# Substitutions in an antibody Fv designed against a bacterial HMA domain-containing protein

Target, a bacterial HMA domain-containing protein: MTILNVPDMSCGHCVARITKALEAEKLNFKVLLDTKTVEIEGDEAAVRQAAEALDDAGYESTRA

Starting Fv, numbered sequentially along each chain: VH: EVQLVQSGAEVKKPGASVKVSCKASGYTFTSLTMHWVRQAPGQGLEWIGGIQADFGSTKYRQKFQGRVTMTADTSTSTVYMELSSLRSEDTAVYYCARPAPIGGGRGHTTGLGVWGQGTLVTVSS VL: DVQVTQSPSSLSASVGDRVTITCRSSQSLLNGGIFDDLSWYLHKPGKAPQLLIYEASNRLSGVPDRFSGSGSGTDFTLTISSLQPEDFATYYCMQNYKRLLTFGQGTKVEIK

The predicted pose of the binder on its target:
């Protein structure tokens, strides 16, 4: 499991937008507003897909 | 504020390669895609491809597949676009571009809000 | 691949005119039911393109109020409510659906 920091995740609207983006990629994930993080299950390819989906939705991410 | 500064103009012969650099300052993380766009004389804007440096992802327009390579050096915040087997049709101004911060913790634009100054590449006999 | 087509290819207008440019996509650009992945740019010779509108209707900070975008799905419009001397330029729409970008062919706005 890889944790991505998403510092621009500021509200429920952001959570909904991020959730929709990650669902479209069929990834196994959890969105955590309290910590502004996304948890990704899977290998390095899954993590790259998640980062790409976040980028598409307008959100930077970094590995925690 | 993010600024993108590109390398200087190049003159090349057909069949050669060119490597254009794009250095970011006022940095943001490299999780966003840096895009390359060109404009040939009398033509519109044409997307070439993009690189997401930290996660090692590239995508190229199919017409450039096999001739373009994009790389990054994260220690210097610089991305590169190399175009090989140059033809006269590759004469163009080449731009790097990326999403712009919206501010107020609202992420980045989904369009290309930050652009380099452009690099003229001239391919002539 | 997703294609975007602008109309018109060129137009002549005077300062103060209302200008409307359309962009039509071969596929819906509505991402996740939430946002349209369509943006508008201003481009002058010798300068880098300048982002005006993103997500179909969001004006970038610092872009004058006379620029507005509308539309959703496949049909989009850029409107300049009162053309100014600095607005004579070529305008492009661009789709960024799934990070495979396509620009329209451009609309040249010329002084009448």
């Amino acid at each position: 499991m890889t944790i991505l920091n998403v510092p621009d995740m500021s509200c429920g609207h952001c959570v909904a937008r991020i959730t929709k983006a990650l669902e479209a990629e069929k990834l196994n994930f959890k969105v955590l507003l309290d910590t502004k993080t996304v948890e990704i299950e899977g290998d390095e390819a899954a993590v790259r897909q998640a980062a790409e989906a976040l980028d598409d939705a307008g959100y930077e991410s970094t590995r925690a | 504020e993010v600024q993108l500064v590109q390398s200087g103009a190049e003159v090349k012969k057909p069949g050669a390669s060119v490597k254009v650099s794009c250095k970011a300052s006022g940095y943001t993380f490299t999780s966003l895609t840096m895009h390359w766009v060109r404009q040939a004389p009398g033509q519109g804007l044409e997307w070439i491809g993009g690189i997401q440096a930290d996660f090692g992802s590239t995508k190229y327009r199919q017409k450039f597949q096999g001739r373009v390579t994009m790389t990054a050096d994260t220690s210097t915040s610089t991305v590169y676009m190399e175009l090989s087997s140059l033809r006269s049709e590759d004469t163009a101004v080449y731009y790097c571009a990326r999403p712009a911060p919206i501010g107020g913790g609202r992420g980045h634009t989904t369009g290309l809000g930050v652009w380099g100054q452009g690099t003229l590449v001239t391919v002539s006999s | 691949d997703v294609q975007v087509t602008q109309s018109p290819s060129s137009l002549s207008a005077s300062v103060g005119d209302r200008v409307t440019i359309t962009c039509r996509s071969s596929q819906s650009l509505l991402n996740g039911g939430i946002f349209d992945d369509l943006s508008w740019y201003l481009h002058k010779p010798g300068k880098a393109p300048q982002l005006l509108i993103y997500e179909a209707s969001n004006r970038l900070s610092g872009v004058p109020d006379r620029f507005s975008g509308s539309g959703s799905g496949t049909d989009f419009t850029l409107t300049i409510s009162s053309l100014q001397p600095e607005d004579f330029a070529t305008y492009y729409c661009m789709q960024n659906y799934k990070r495979l970008l396509t620009f329209g062919q451009g609309t040249k706005v010329e002084i009448k």

All structures and binding effects described here were computed, not measured in a laboratory.

## Heavy G105V and T110V

The mutant combining heavy G105V and T110V ranked far lower than the starting design, which remained the baseline. In CDR-H3, the heavy G105 backbone had hydrogen-bonded to target S10, while heavy T110 had only grazed target R17 and D56. The mutant could not be placed reliably on the target. Valine may have restricted a loop shape that glycine allowed, but neither substitution was tested alone.

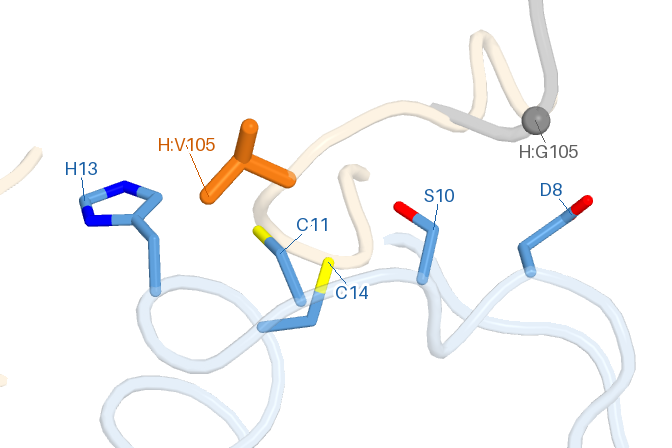
Heavy G105V overlaid on the baseline pose near target D8, S10 and C14, with the old residue gray, the new one orange and the target blue. Dashes in these pictures mark polar contacts in a single prediction; the text follows the consensus of the predictions, so the two can differ.

## Heavy S31G and light R99E

With heavy S31G and light R99E, predicted binding was much weaker, and no dependable pose emerged. Heavy S31 had hydrogen-bonded to the target S61 backbone, and light R99 in CDR-L3 had formed salt bridges with target E52 and D56. Glutamate would probably be repelled by these acidic helix residues, although losing the serine hydroxyl may also have mattered.

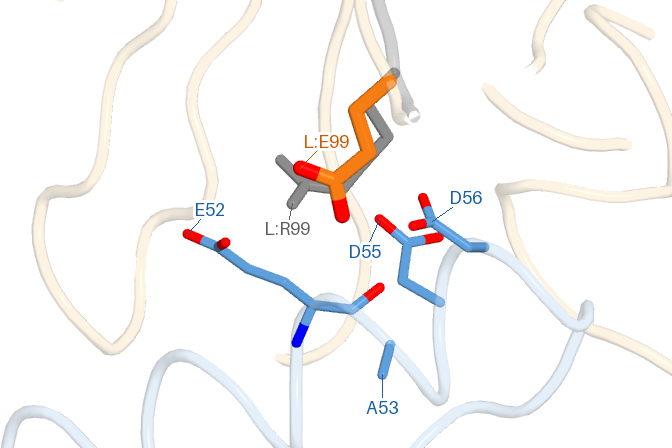
Light R99E overlaid on the baseline pose beside target E52, D55 and D56.

## Heavy H108Y

Heavy H108Y increased predicted affinity and became the baseline. The CDR-H3 tyrosine kept the backbone hydrogen bond with target G58 and lay against that glycine as well as target E60. The added packing seemingly outweighed the loss of hydrogen bonds from the histidine to target E60 and from heavy G105 to target S10.

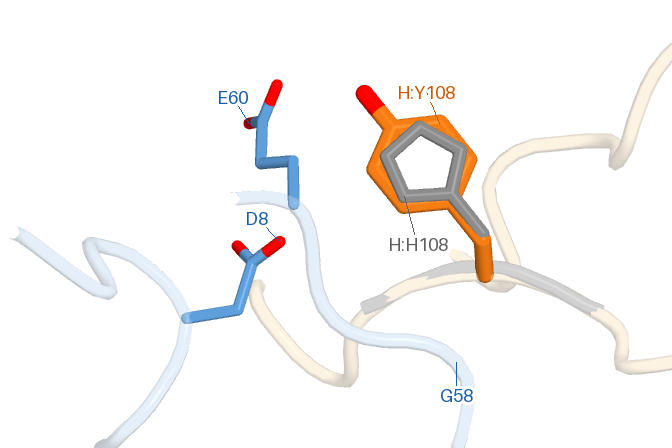
Heavy H108Y with target D8, G58 and E60.

## Heavy L32Y and S57T

Together, heavy L32Y and S57T scored far below the new baseline. Heavy L32 in CDR-H1 had rested against target D55 and E60, whereas heavy S57 in CDR-H2 had only skimmed target R48 and E52. Tyrosine may have crowded the interface, but the mutant's placement was too uncertain to implicate either substitution.

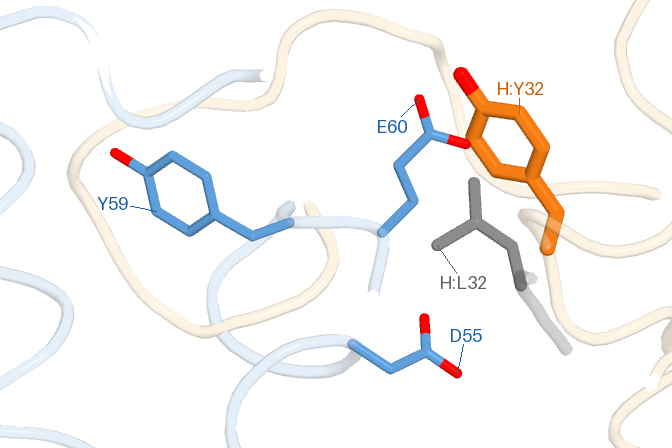
Heavy L32Y overlaid on the baseline pose near target D55, Y59 and E60.

## Heavy S57E

Heavy S57E decreased predicted affinity. Where serine had made marginal contact, glutamate reached target R48 and formed a salt bridge, and light K98 gained another with target E25. Heavy F55, however, lost contact with target S61. The contacts did not clearly explain the decline, though the cost of stripping water from charged groups can cancel the benefit of pairing them.

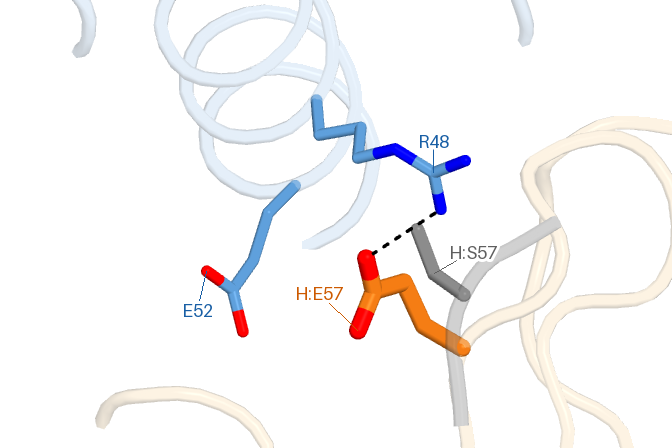
Heavy S57E with target R48 and E52.

## Light N31D

Light N31D left predicted binding essentially unchanged and was not carried forward. The CDR-L1 asparagine had hydrogen-bonded to target D56, while aspartate, whose charged side chain cannot donate that bond, made no lasting contact. The bond therefore appeared to contribute little.

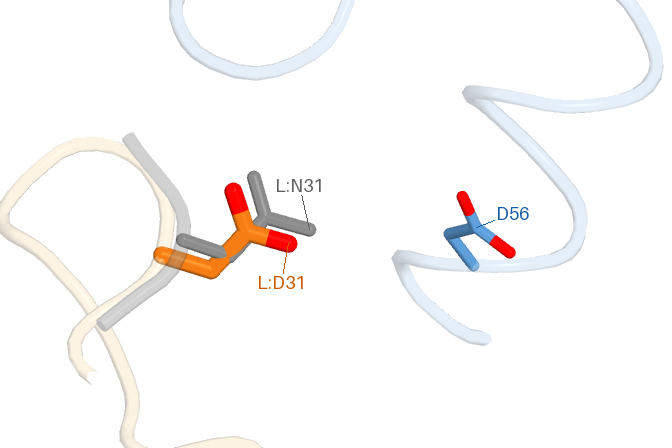
Light N31D with target D56.

## Heavy F55T

The heavy F55T mutant ranked far lower than the baseline. This CDR-H2 phenylalanine had nestled among target L4, V47, A51, S61 and R63, with its backbone hydrogen-bonded to target R48. Threonine held none of these contacts, presumably being too small and polar for the partly hydrophobic patch.

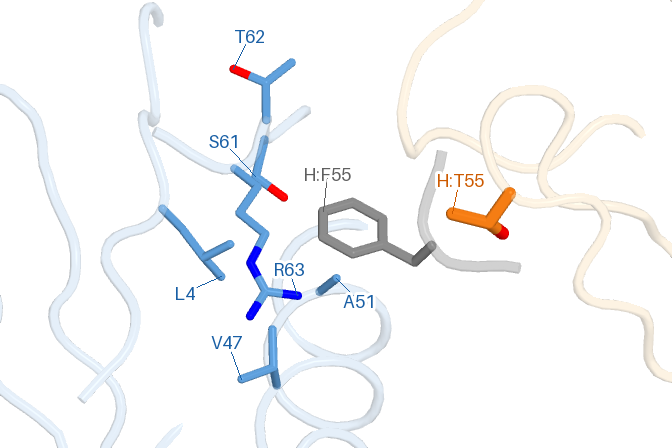
Heavy F55T with target L4, V47, A51 and R63.

## Heavy L32K and F55D

Pairing heavy L32K with F55D gave weaker predicted binding. The Fv adopted a different pose, in which heavy K32 formed salt bridges with target E25 and E52, away from the leucine's partners, target D55 and E60. Heavy D55 paired with target R17 instead of covering the hydrophobic patch. The new charge pairs apparently did not compensate for the original packing.

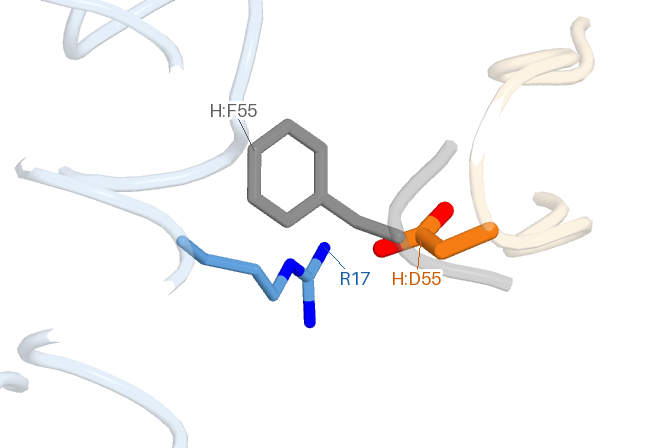
Heavy F55D near target R17, with the baseline Fv overlaid on the mutant pose.

## Heavy I102V and G107R

Heavy I102V with G107R sharply decreased predicted affinity. Neither isoleucine nor valine at heavy 102 engaged the target steadily. Heavy G107 had lightly brushed target D8 and G58, whereas arginine leaned on target Y59 and came close to target R17. Repulsion between the arginines was plausible, as was crowding of CDR-H3, but the paired substitutions left the cause open.

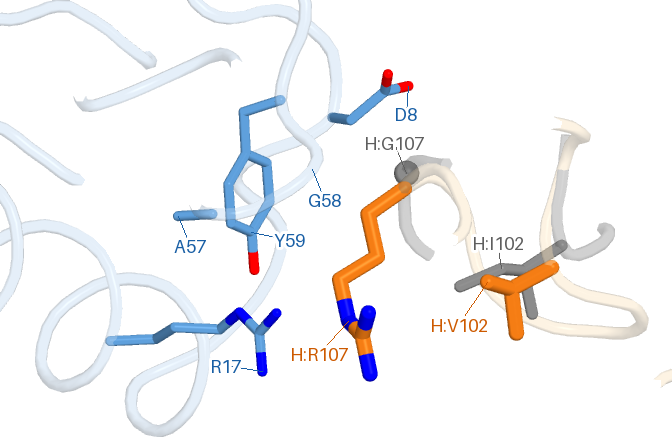
Heavy G107R and I102V with target D8, R17, G58 and Y59.

## Heavy F55D and Y108L

The mutant carrying heavy F55D and Y108L scored far below the baseline. It lacked both the ring that had covered target L4, V47 and A51 and the ring that had met target G58 and E60. No trustworthy pose was obtained, and the share of each loss could not be separated.

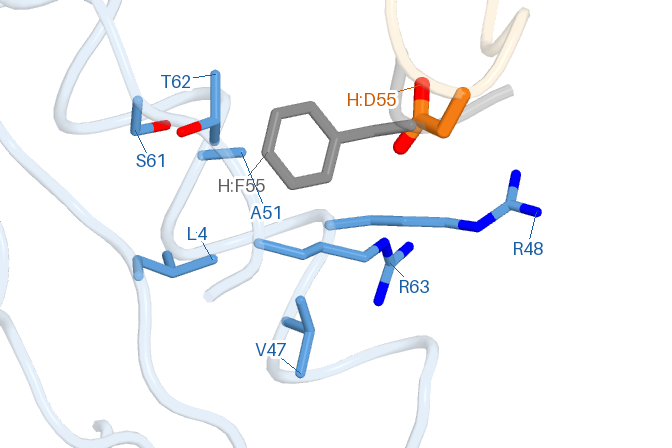
Heavy F55D overlaid on the baseline pose near target L4, V47, A51 and R63.

## Heavy G107W

On its own, heavy G107W made predicted binding much weaker. Glycine had scarcely contacted target D8 and G58, yet with tryptophan the complex became poorly defined. Taken with the arginine mutant, this suggested that the position needed glycine's small size or backbone freedom.

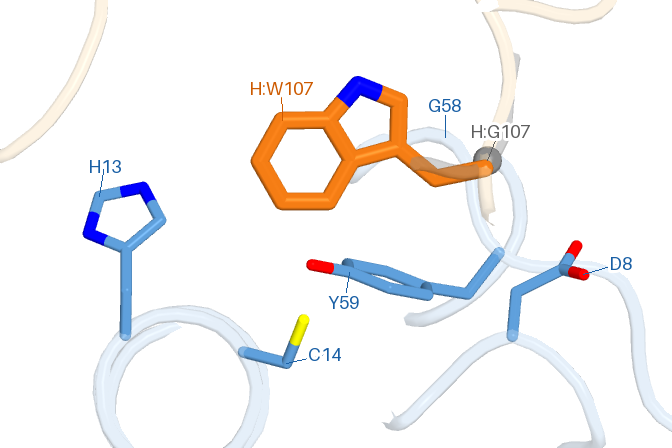
Heavy G107W with target D8, H13, C14, G58 and Y59.

## Heavy F55L

Heavy F55L ranked far lower than the baseline. Leucine preserved the backbone hydrogen bond to target R48 but none of the ring's packing, and a new salt bridge between light K98 and target E25 did not rescue the mutant. Hydrophobicity alone seemed insufficient without phenylalanine's reach and flat face.

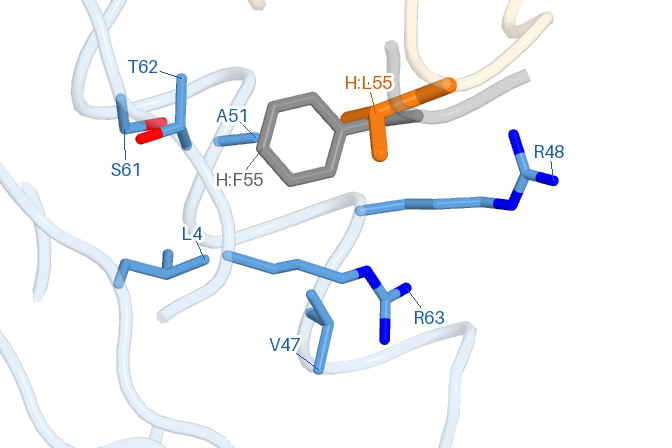
Heavy F55L with target L4, V47, R48, A51 and R63.

## Heavy T33Y and Y108T

With heavy T33Y and Y108T, predicted affinity decreased greatly. Heavy T33 had hydrogen-bonded to target D55, but tyrosine bonded to target E52 instead. Heavy T108 reached the target D55 backbone and lost the backbone bond with target G58. CDR-H1 gained contacts along target E60 to T62, while heavy F55, light I34 and light F35 each lost some packing. The interface appeared to have shifted into a poorer overall fit.

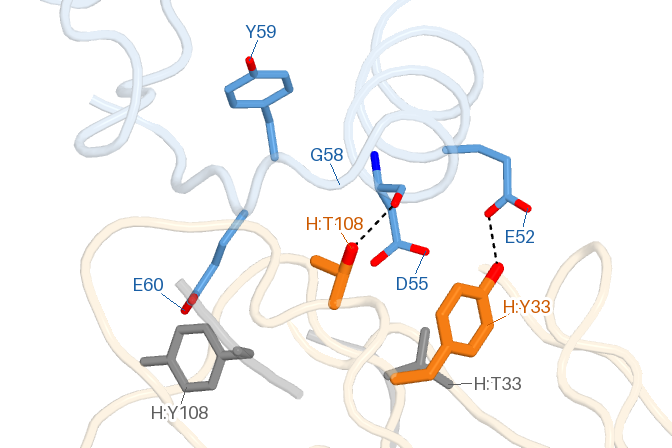
Heavy Y108T and T33Y near target E52, D55, G58 and E60, with the baseline Fv overlaid on the mutant pose.

## Heavy S31Q and F55A

Heavy S31Q plus F55A scored far below the baseline and gave no reliable placement. In the baseline, heavy S31 had only fleeting contact with target E60 and S61. Removal of the heavy F55 ring was the likelier cause, given the single substitutions there, although an effect of glutamine could not be excluded.

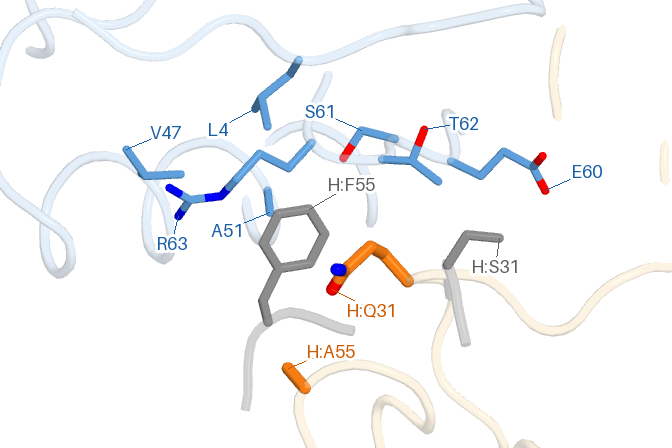
Heavy F55A and S31Q with target L4, V47, A51, E60 and S61.

## Heavy F29S and Y108H

Heavy F29S with Y108H gave stronger predicted binding and became the baseline. In CDR-H1, serine hydrogen-bonded to target E60, where phenylalanine had made no persistent target contact. The restored histidine kept the backbone bond with target G58, extended its packing to target D55 and Y59, and hydrogen-bonded to target D55 and the Y59 backbone.

Heavy R98 gained a salt bridge with target E60, heavy F55 reached target T62, and heavy G105 regained its bond to target S10. In exchange, heavy L32 lost contact with target E60, and heavy T33 lost its bonds to target D55.

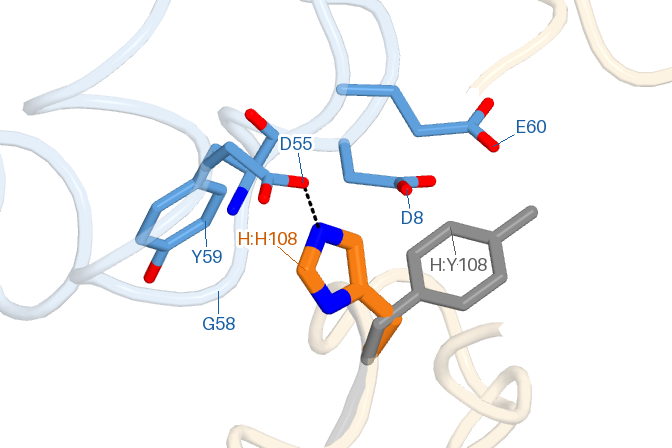
Heavy Y108H with target D55, G58, Y59 and E60.

## The resulting design and what the predictions favored

The last mutant ranked highest overall: VH: EVQLVQSGAEVKKPGASVKVSCKASGYTSTSLTMHWVRQAPGQGLEWIGGIQADFGSTKYRQKFQGRVTMTADTSTSTVYMELSSLRSEDTAVYYCARPAPIGGGRGHTTGLGVWGQGTLVTVSS VL: DVQVTQSPSSLSASVGDRVTITCRSSQSLLNGGIFDDLSWYLHKPGKAPQLLIYEASNRLSGVPDRFSGSGSGTDFTLTISSLQPEDFATYYCMQNYKRLLTFGQGTKVEIK

It scored far above the starting design, with a confidently predicted interface. Because heavy 108 had returned to histidine, heavy F29S was the only net substitution and accounted for that difference. Beyond adding its own hydrogen bond, serine may have let the neighboring loops settle differently against the target.

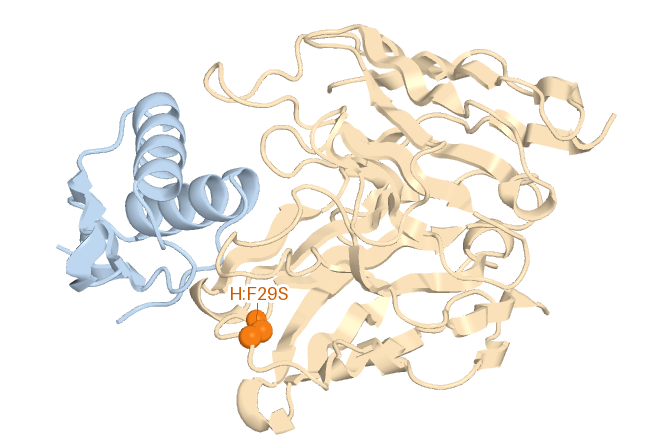
The whole final complex, with the target pale blue, the Fv pale orange and the heavy F29S side chain as orange spheres.

The predictions most clearly favored phenylalanine at heavy 55, covering target L4, V47 and A51. They also favored serine at heavy 29 near target E60, glycine at heavy 107, and a ring at heavy 108 against target G58 and E60. Tyrosine ranked higher than histidine there alongside heavy F29, but was not tested with heavy S29.

Complementary charges surrounded these positions: heavy K59, heavy R98 and light R99 met target E52, E60 and D55, respectively, and light E55 met target R17. Light I34 and F35 added packing along the target helices. None of these residues was tested individually.

The predictions disfavored smaller side chains at heavy 55, bulk at heavy 107 and glutamate at heavy 57. Paired substitutions suggested, less firmly, keeping heavy G105 and avoiding an acid at light 99. Mutants that gained salt bridges while losing heavy F55 packing consistently ranked lower.